# A minibinder against a Chitinophagaceae peptidylprolyl isomerase

The target was a peptidylprolyl isomerase from Chitinophagaceae, possibly a single domain of it.

Target sequence: MLVANNTIVSLRYVMKNDAGEIMEDNTNTAPYNYLHGSGNLMPALEDAMTGLSKGEAKTFSIADKLLNGIFHFDVIIDDVRPASAKEIASGFPAKKITTDDCGTDCCC

Starting minibinder: SKQERLARKFLLSFSKRLGNGAFLFTLNHLKNLLEKVSSPEEFAEALEENFEDFIEGAKAAREDIDEEFVKKMRKVFKEEFKELLKEASQ

Backbone model:
Amino acid sequence: MLVANNTIVSLRYVMKNDAGEIMEDNTNTAPYNYLHGSGNLMPALEDAMTGLSKGEAKTFSIADKLLNGIFHFDVIIDDVRPASAKEIASGFPAKKITTDDCGTDCCC
Amino acid sequence: SKQERLARKFLLSFSKRLGNGAFLFTLNHLKNLLEKVSSPEEFAEALEENFEDFIEGAKAAREDIDEEFVKKMRKVFKEEFKELLKEASQ
């Protein structure tokens, strides 16, 4: 499955500035999850990852006005899946939750 | 613009104090707010009004954000927002 609109993308990345300083690195933590095409991730970052599939890696650079500089990304696509209707409506990935801890007696 | 400078300062300080991958989801939230405001005062209002949405967006983006981290987000926000308000009124 390819990174495209209405997919939930899980990514791992290292983000560096022009001086080579690491701004963020999630390779040893939870992946970053987002709904592609929702506007919740920088458009330039979404565009750079469009068409990638699970396990693919890409290196690219983004100029950002707010940060007043150029930032270098090394990304790997950890997972790509279709978004549910709920996720599309909300604009956010849903957590998978199986809750049987309360059963039928939680209201008593 | 002044609200952009305030946002950059907030981003760098807020994300540094939180760690745990706080930079990207904070950056995205601030950029979205900046599109909707035209003054430092409007930015400060938007930042405060949308803080609960910010927390929910962060939790959606990162599965490792738990209640302890959310408490830390609230504490750091309170402190950094005070500084932002001082600078916005100058």
């Amino acid at each position: 499955m390819l990174v495209a609109n209405n997919t939930i993308v899980s990514l791992r990345y290292v983000m560096k500035n022009d001086a080579g300083e690491i701004m963020e690195d999630n390779t040893n933590t939870a992946p970053y999850n987002y709904l592609h095409g929702s506007g919740n991730l920088m458009p330039a970052l979404e565009d750079a990852m469009t068409g990638l599939s699970k396990g693919e890696a890409k290196t690219f650079s983004i100029a950002d006005k707010l940060l007043n500089g150029i930032f270098h990304f090394d990304v790997i696509i950890d997972d790509v899946r279709p978004a549910s209707a709920k996720e599309i409506a909300s604009g956010f990935p849903a957590k998978k939750i199986t809750t049987d801890d309360c059963g039928t007696d939680c209201c008593c | 613009s002044k609200q952009e400078r305030l946002a950059r300062k907030f981003l760098l300080s807020f994300s540094k104090r939180l760690g745990n991958g706080a930079f990207l989801f904070t950056l995205n939230h601030l950029k979205n707010l900046l599109e909707k405001v035209s003054s430092p005062e409007e930015f400060a209002e938007a930042l405060e009004e949308n803080f609960e949405d910010f927390i929910e967006g962060a939790k959606a983006a990162r599965e490792d954000i738990d209640e302890e981290f959310v408490k830390k987000m609230r504490k750091v926000f309170k402190e950094e927002f005070k500084e932002l308000l001082k600078e916005a009124s100058q």

All structures here were modeled, and every effect on binding is a prediction drawn from them.

## The helices facing the target's Glu24 and Leu66

Round 1, Phe23Trp/Asn32Asp/Ala61Ser/Arg62Gly, scored below the starting design. Trp23 lost phenylalanine's contact with target Met23. Gly62 gave up arginine's packing on target Tyr32 and its hydrogen bonds to target Thr29 and Ala30, which a new hydrogen bond from Ser61 may not have offset.

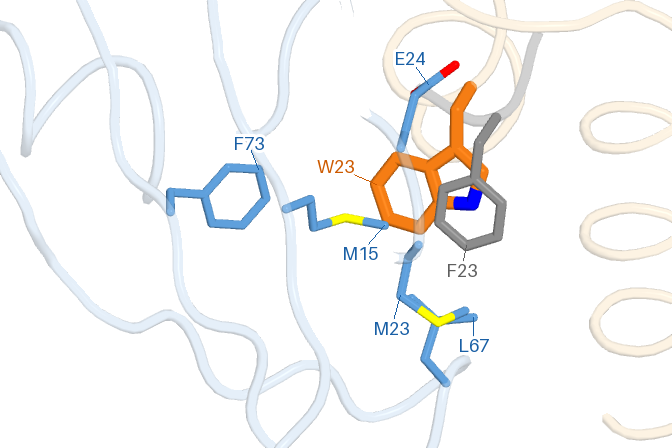
Phe23Trp, with the old side chain gray, the new one orange, and target Met15, Met23, Glu24, Leu67 and Phe73 blue. Here and below, any dashes link polar atoms that lie close in one sampled model; only those that persist from model to model count as bonds in the text.

Glu4Trp/Lys31Ser scored above the start in round 2 and became the best design so far. Trp4 traded a salt bridge with target Lys65 for packing on Lys65 and Leu66. Ser31 dropped lysine's contacts with target Met42 and Asp64, while binder Leu11 reached target Leu66. Better burial of that leucine may have helped, though neither mutation was tested alone.

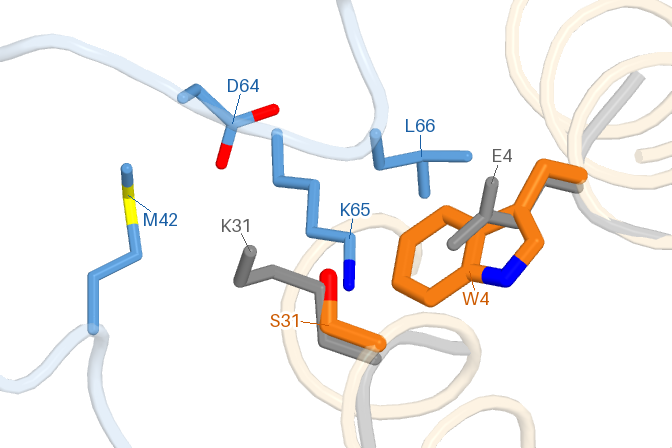
Glu4Trp/Lys31Ser beside target Met42, Asp64, Lys65 and Leu66.

In round 3, Ala7Gln/Arg8Val scored below the best design so far. Val8 lay against target Leu66 and Leu67 but could not make arginine's hydrogen bond to the Leu66 backbone. Gln7, like alanine, only grazed the target.

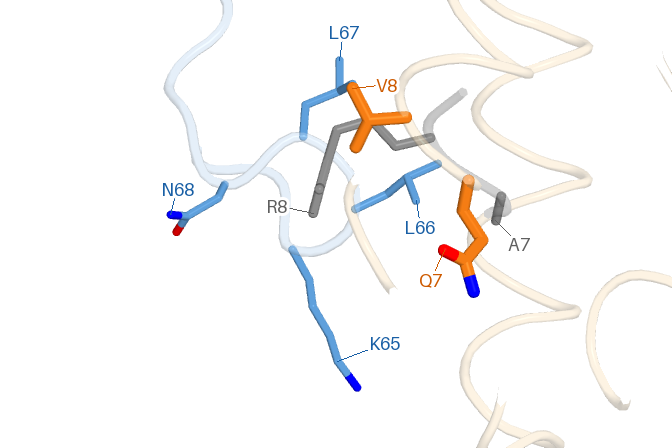
Arg8Val/Ala7Gln near target Lys65, Leu66, Leu67 and Asn68.

Round 4, Asn28Ser/Ala61Val/Glu83Lys, scored about level and was set aside. Ser28 lost asparagine's hydrogen bonds to target Tyr32, Asn40 and Met42, Val61 added packing on target Asn33, and Lys83 stayed off the interface. Either the changes canceled or those hydrogen bonds mattered little.

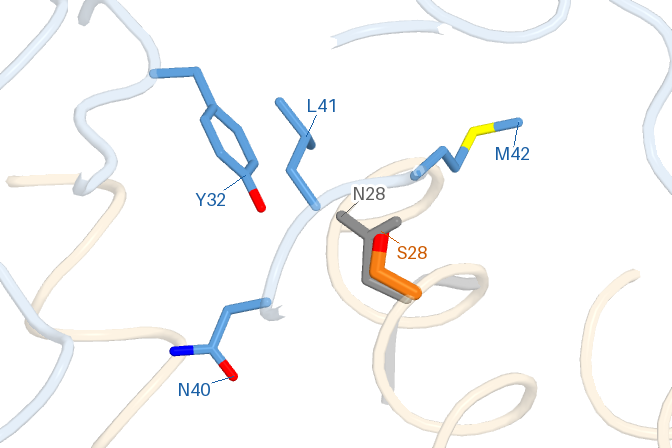
Asn28Ser among target Tyr32, Asn40, Leu41 and Met42.

Ala7Glu/Gly21Ser, in round 5, scored below the best design so far. Neither position had much contact before or after, but the binder shifted, pulling Trp4 and Leu11 off target Leu66. The local contacts did not explain the shift.

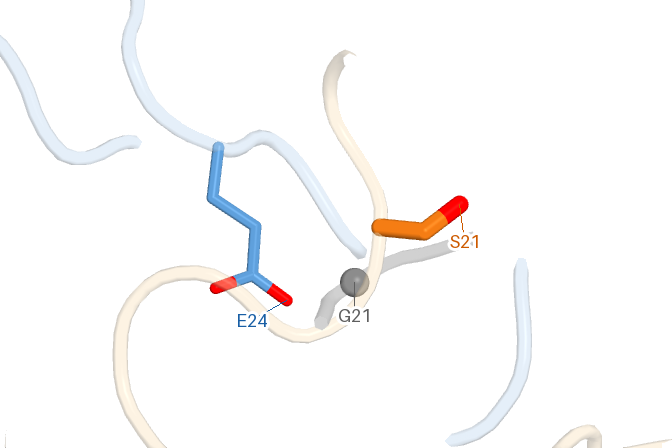
Gly21Ser next to target Glu24.

Round 6 introduced Gly21Lys/Phe23Arg/Asn28Met and also scored below. Arg23 kept the backbone hydrogen bond to target Glu24 but lost the ring's packing on target Met15, Glu24 and Leu67; a charged group probably suited this largely nonpolar patch poorly. Met28 exchanged asparagine's hydrogen bonds for contact with target Met42, and Lys21 remained peripheral.

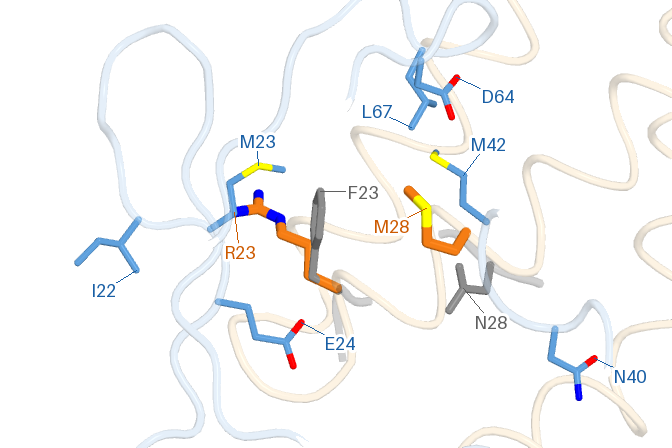
Asn28Met/Phe23Arg with target Met23, Glu24, Asn40, Met42 and Leu67.

## The strand at the target's Tyr32 and the adjoining pocket

Trp4Glu/Gly21Lys/Ala61Val/Phe81Leu scored on a par with the best design so far in round 7 and was not kept. Glu4 surrendered tryptophan's packing on target Lys65 and Leu66, suggesting that the large ring was dispensable. Val61 again added contact with target Asn33, while Lys21 and Leu81 made little or none.

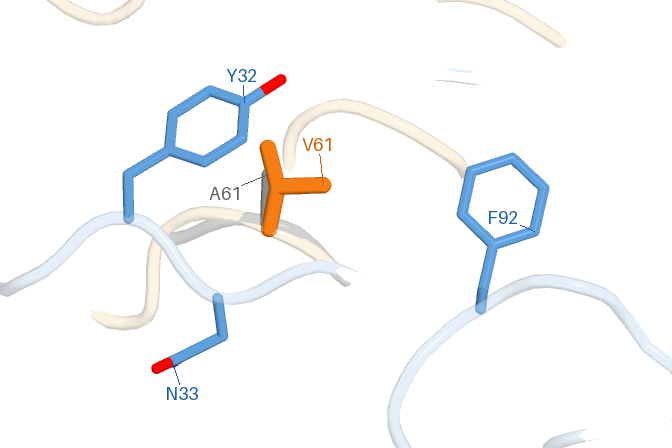
Ala61Val against target Tyr32, Asn33 and Phe92.

Round 8, Ser31Arg/Ala61Leu/Ile65Leu, scored below the best design so far. Arg31 restored a salt bridge to target Asp64, Leu61 reached further to target Tyr34 and Asn40, and Leu65 had no stable contact. Binder Asn28 lost its hydrogen bond to target Tyr32, but that had also happened in rounds that scored level, so the contacts left the decline unexplained.

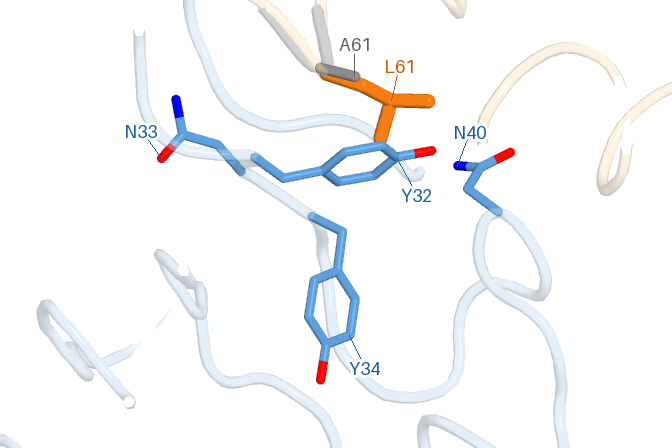
Ala61Leu with target Tyr32, Asn33, Tyr34 and Asn40.

With Ala22Val/Leu24Lys/Ser31Arg/Ala60Glu, round 9 scored far below. No reliable binding arrangement emerged. Binder Leu24 had sat among target Tyr13, Tyr32 and Leu41, and binder Ala60 against target Phe92, so placing charges at these nonpolar sites was a plausible cause.

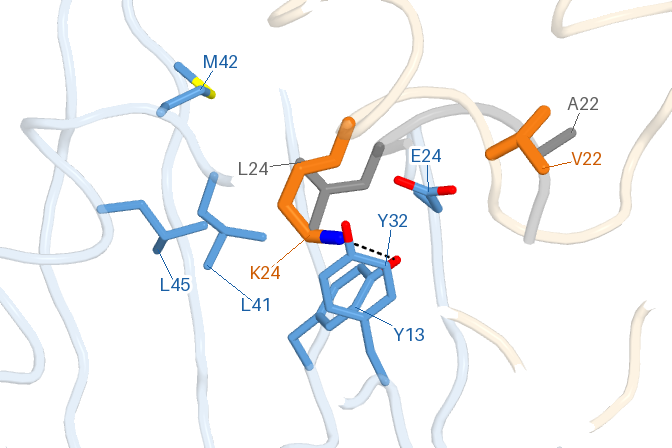
Leu24Lys/Ala22Val with target Tyr13, Glu24, Tyr32, Leu41, Met42 and Leu45.

Leu11Glu/Phe23Leu/Glu35Asp/Arg62Gln scored below the best design so far in round 10. Glu11 and Leu23 both lost contact with target Leu67, and Asp35 stayed clear of the target. Gln62 still rested on target Tyr32 but lacked arginine's hydrogen bonds to target Thr29 and Ala30. Any of these losses could have contributed.

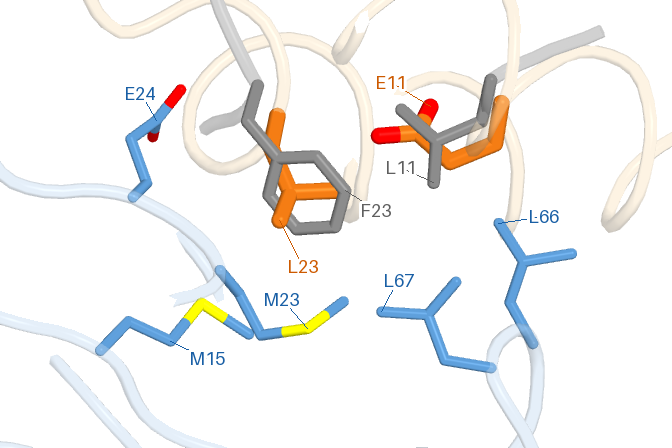
Phe23Leu/Leu11Glu near target Met15, Met23, Glu24, Leu66 and Leu67.

Round 11, Ala7Leu/Leu24Asn/Phe25Gln/Leu30Val, scored far below, and the binder could not be placed with confidence. Polar amides replaced the pocket leucine and the ring that had lain on target Tyr32. As in round 9, losing a hydrophobic residue at binder position 24 was a likely factor.

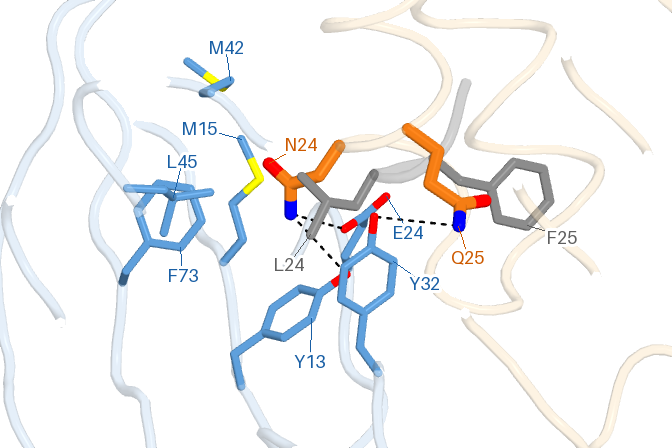
Leu24Asn/Phe25Gln with target Tyr13, Met15, Tyr32, Met42 and Phe73.

In round 12, Trp4Glu/Gly21Lys/Leu24Ile/Ala61Val scored above the best design so far and replaced it. Ile24 kept leucine's contacts and added target Met42 and Phe73, while binder Phe25 gained target Phe92. The other mutations had scored level in round 7, alongside Phe81Leu. That comparison pointed to isoleucine, whose branched shape seemed to fit the pocket better.

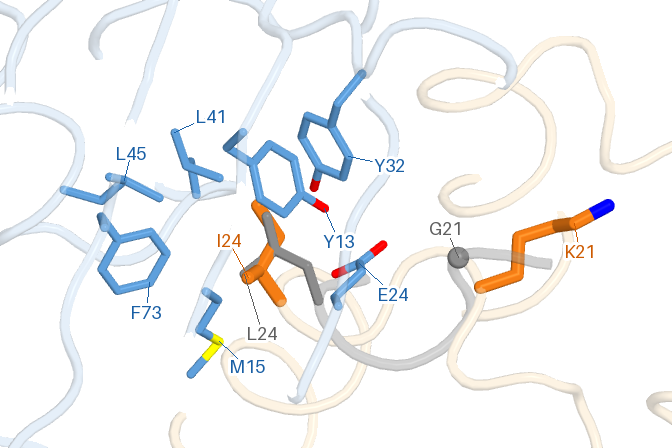
Leu24Ile/Gly21Lys with target Tyr13, Met15, Glu24, Tyr32, Leu41 and Phe73.

## The rim around the pocket

Ala22Val/Phe25Lys/Arg62Asp scored far below the new best design in round 13. Val22 lost the backbone hydrogen bond to target Glu24, and Lys25 lost the aromatic packing on target Tyr32 and Phe92. Asp62 abandoned all of arginine's contacts, which by then included a salt bridge to target Glu24, and its negative charge was probably unwelcome there.

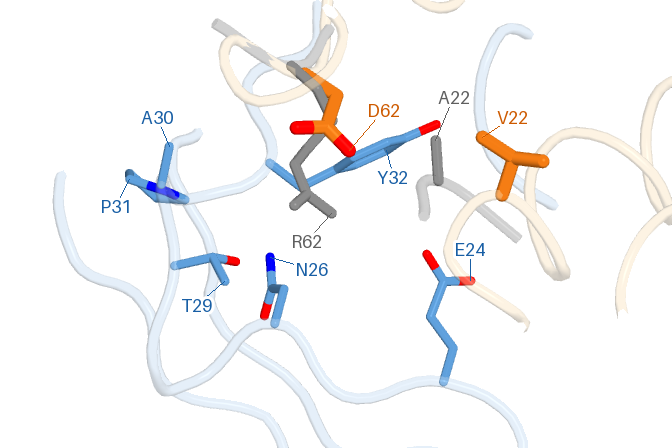
Arg62Asp/Ala22Val near target Glu24, Thr29, Ala30 and Tyr32.

Round 14, Leu12Tyr/Gly57Tyr, scored far below as well. Tyr12 added target Met23 to its contact with Leu67. Tyr57, where glycine had hardly reached the target, hydrogen-bonded to target Tyr32 and Asn40. However, binder Ala22 lost its bond to target Glu24 and binder Leu11 left target Leu66, so the bulky rings may have disturbed the fit.

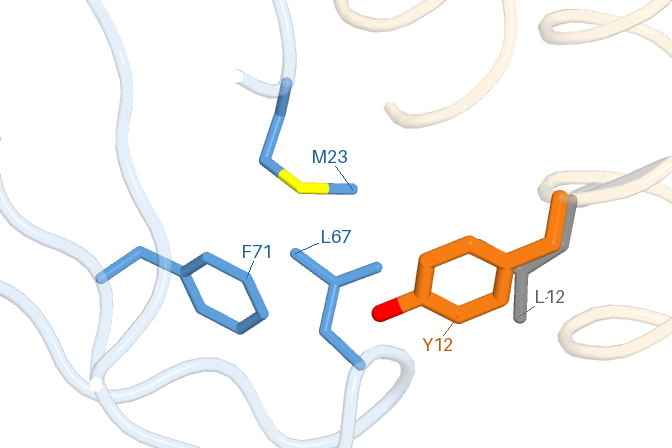
Leu12Tyr beside target Met23, Leu67 and Phe71.

Ala7Glu/Leu12His/Leu27Met/Asp64Ser scored far below in round 15. The model gave no dependable complex, leaving the cause uncertain. Binder Leu12 and Leu27 had both covered target Leu67, Leu27 had also met target Met42, Asp64 and Leu66, and binder Asp64 had rested on target Ala30.

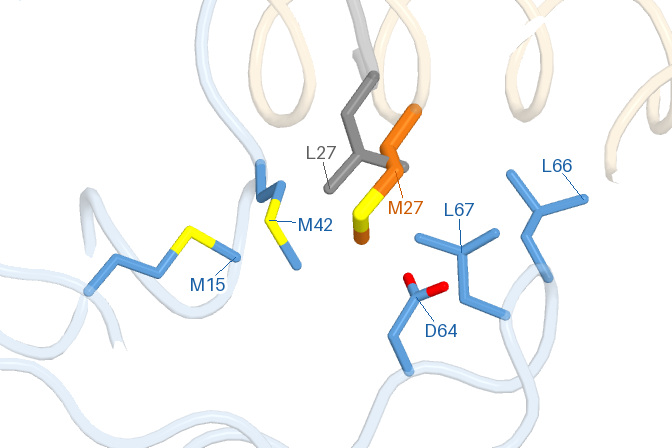
Leu27Met with target Met15, Met42, Asp64, Leu66 and Leu67.

Round 16, Asn32Arg/Glu35Lys/Lys59Arg, scored above the best design so far and was carried forward. Where asparagine had only brushed target Gly39, the longer Arg32 hydrogen-bonded to that residue's backbone and to target Asn40. Arg59 no longer held a positive charge close to target Lys95, and Lys35 made no lasting contact. Both the new bonds and reduced repulsion could have helped.

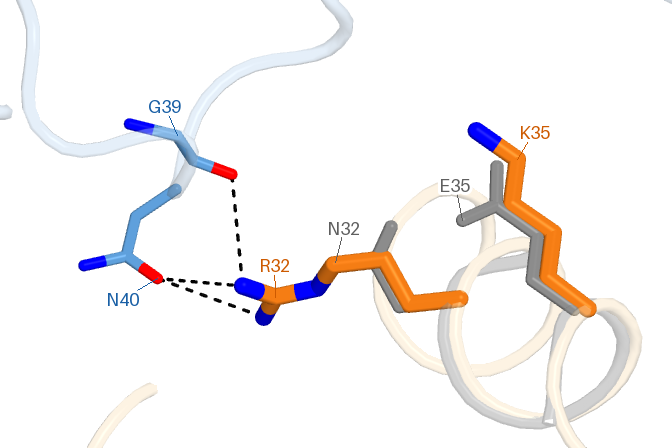
Asn32Arg/Glu35Lys near target Gly39 and Asn40.

## The interface as a whole

The round 16 design was the best overall and scored far above the start, with a confidently predicted interface. It carried Gly21Lys/Leu24Ile/Lys31Ser/Asn32Arg/Glu35Lys/Lys59Arg/Ala61Val. Binder position 4 had returned to glutamate and again paired with target Lys65.

Final minibinder: SKQERLARKFLLSFSKRLGNKAFIFTLNHLSRLLKKVSSPEEFAEALEENFEDFIEGARAVREDIDEEFVKKMRKVFKEEFKELLKEASQ

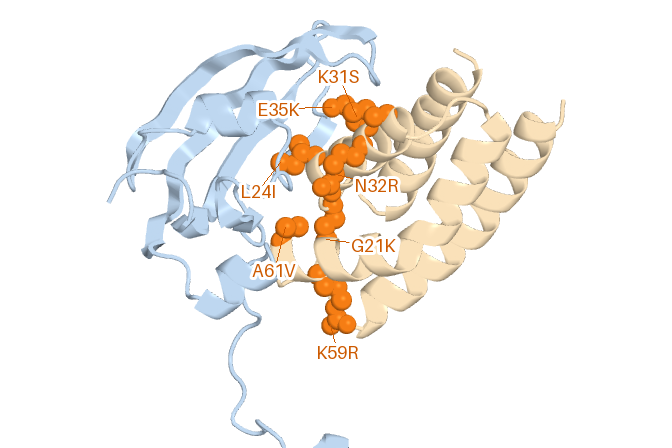
The final complex, with the target pale blue, the binder pale orange and side chains that differ from the start as orange spheres.

The predictions favored a hydrophobic center on the binder: isoleucine at 24 in the pocket of target Tyr13, Tyr32, Met42 and Phe73, with phenylalanine at 23 against target Met15, Met23 and Leu67 and at 25 against target Tyr32 and Phe92. They also favored binder leucines at 11, 12 and 27 over the target's Leu66–Leu67 patch.

Around this center, the best models kept backbone hydrogen bonds from binder residues 22–24 to target Glu24, and from binder Val61 to target Asn33. They favored arginine at binder position 62 for target Glu24, Thr29 and Ala30, and at 32 for target Gly39 and Asn40.

Although mutations were always tested in groups, the predictions argued against polar or charged residues at binder positions 23–25, replacing binder Arg62, and adding tyrosines at binder positions 12 and 57 together. Extra contacts at the rim did not reliably improve predicted binding.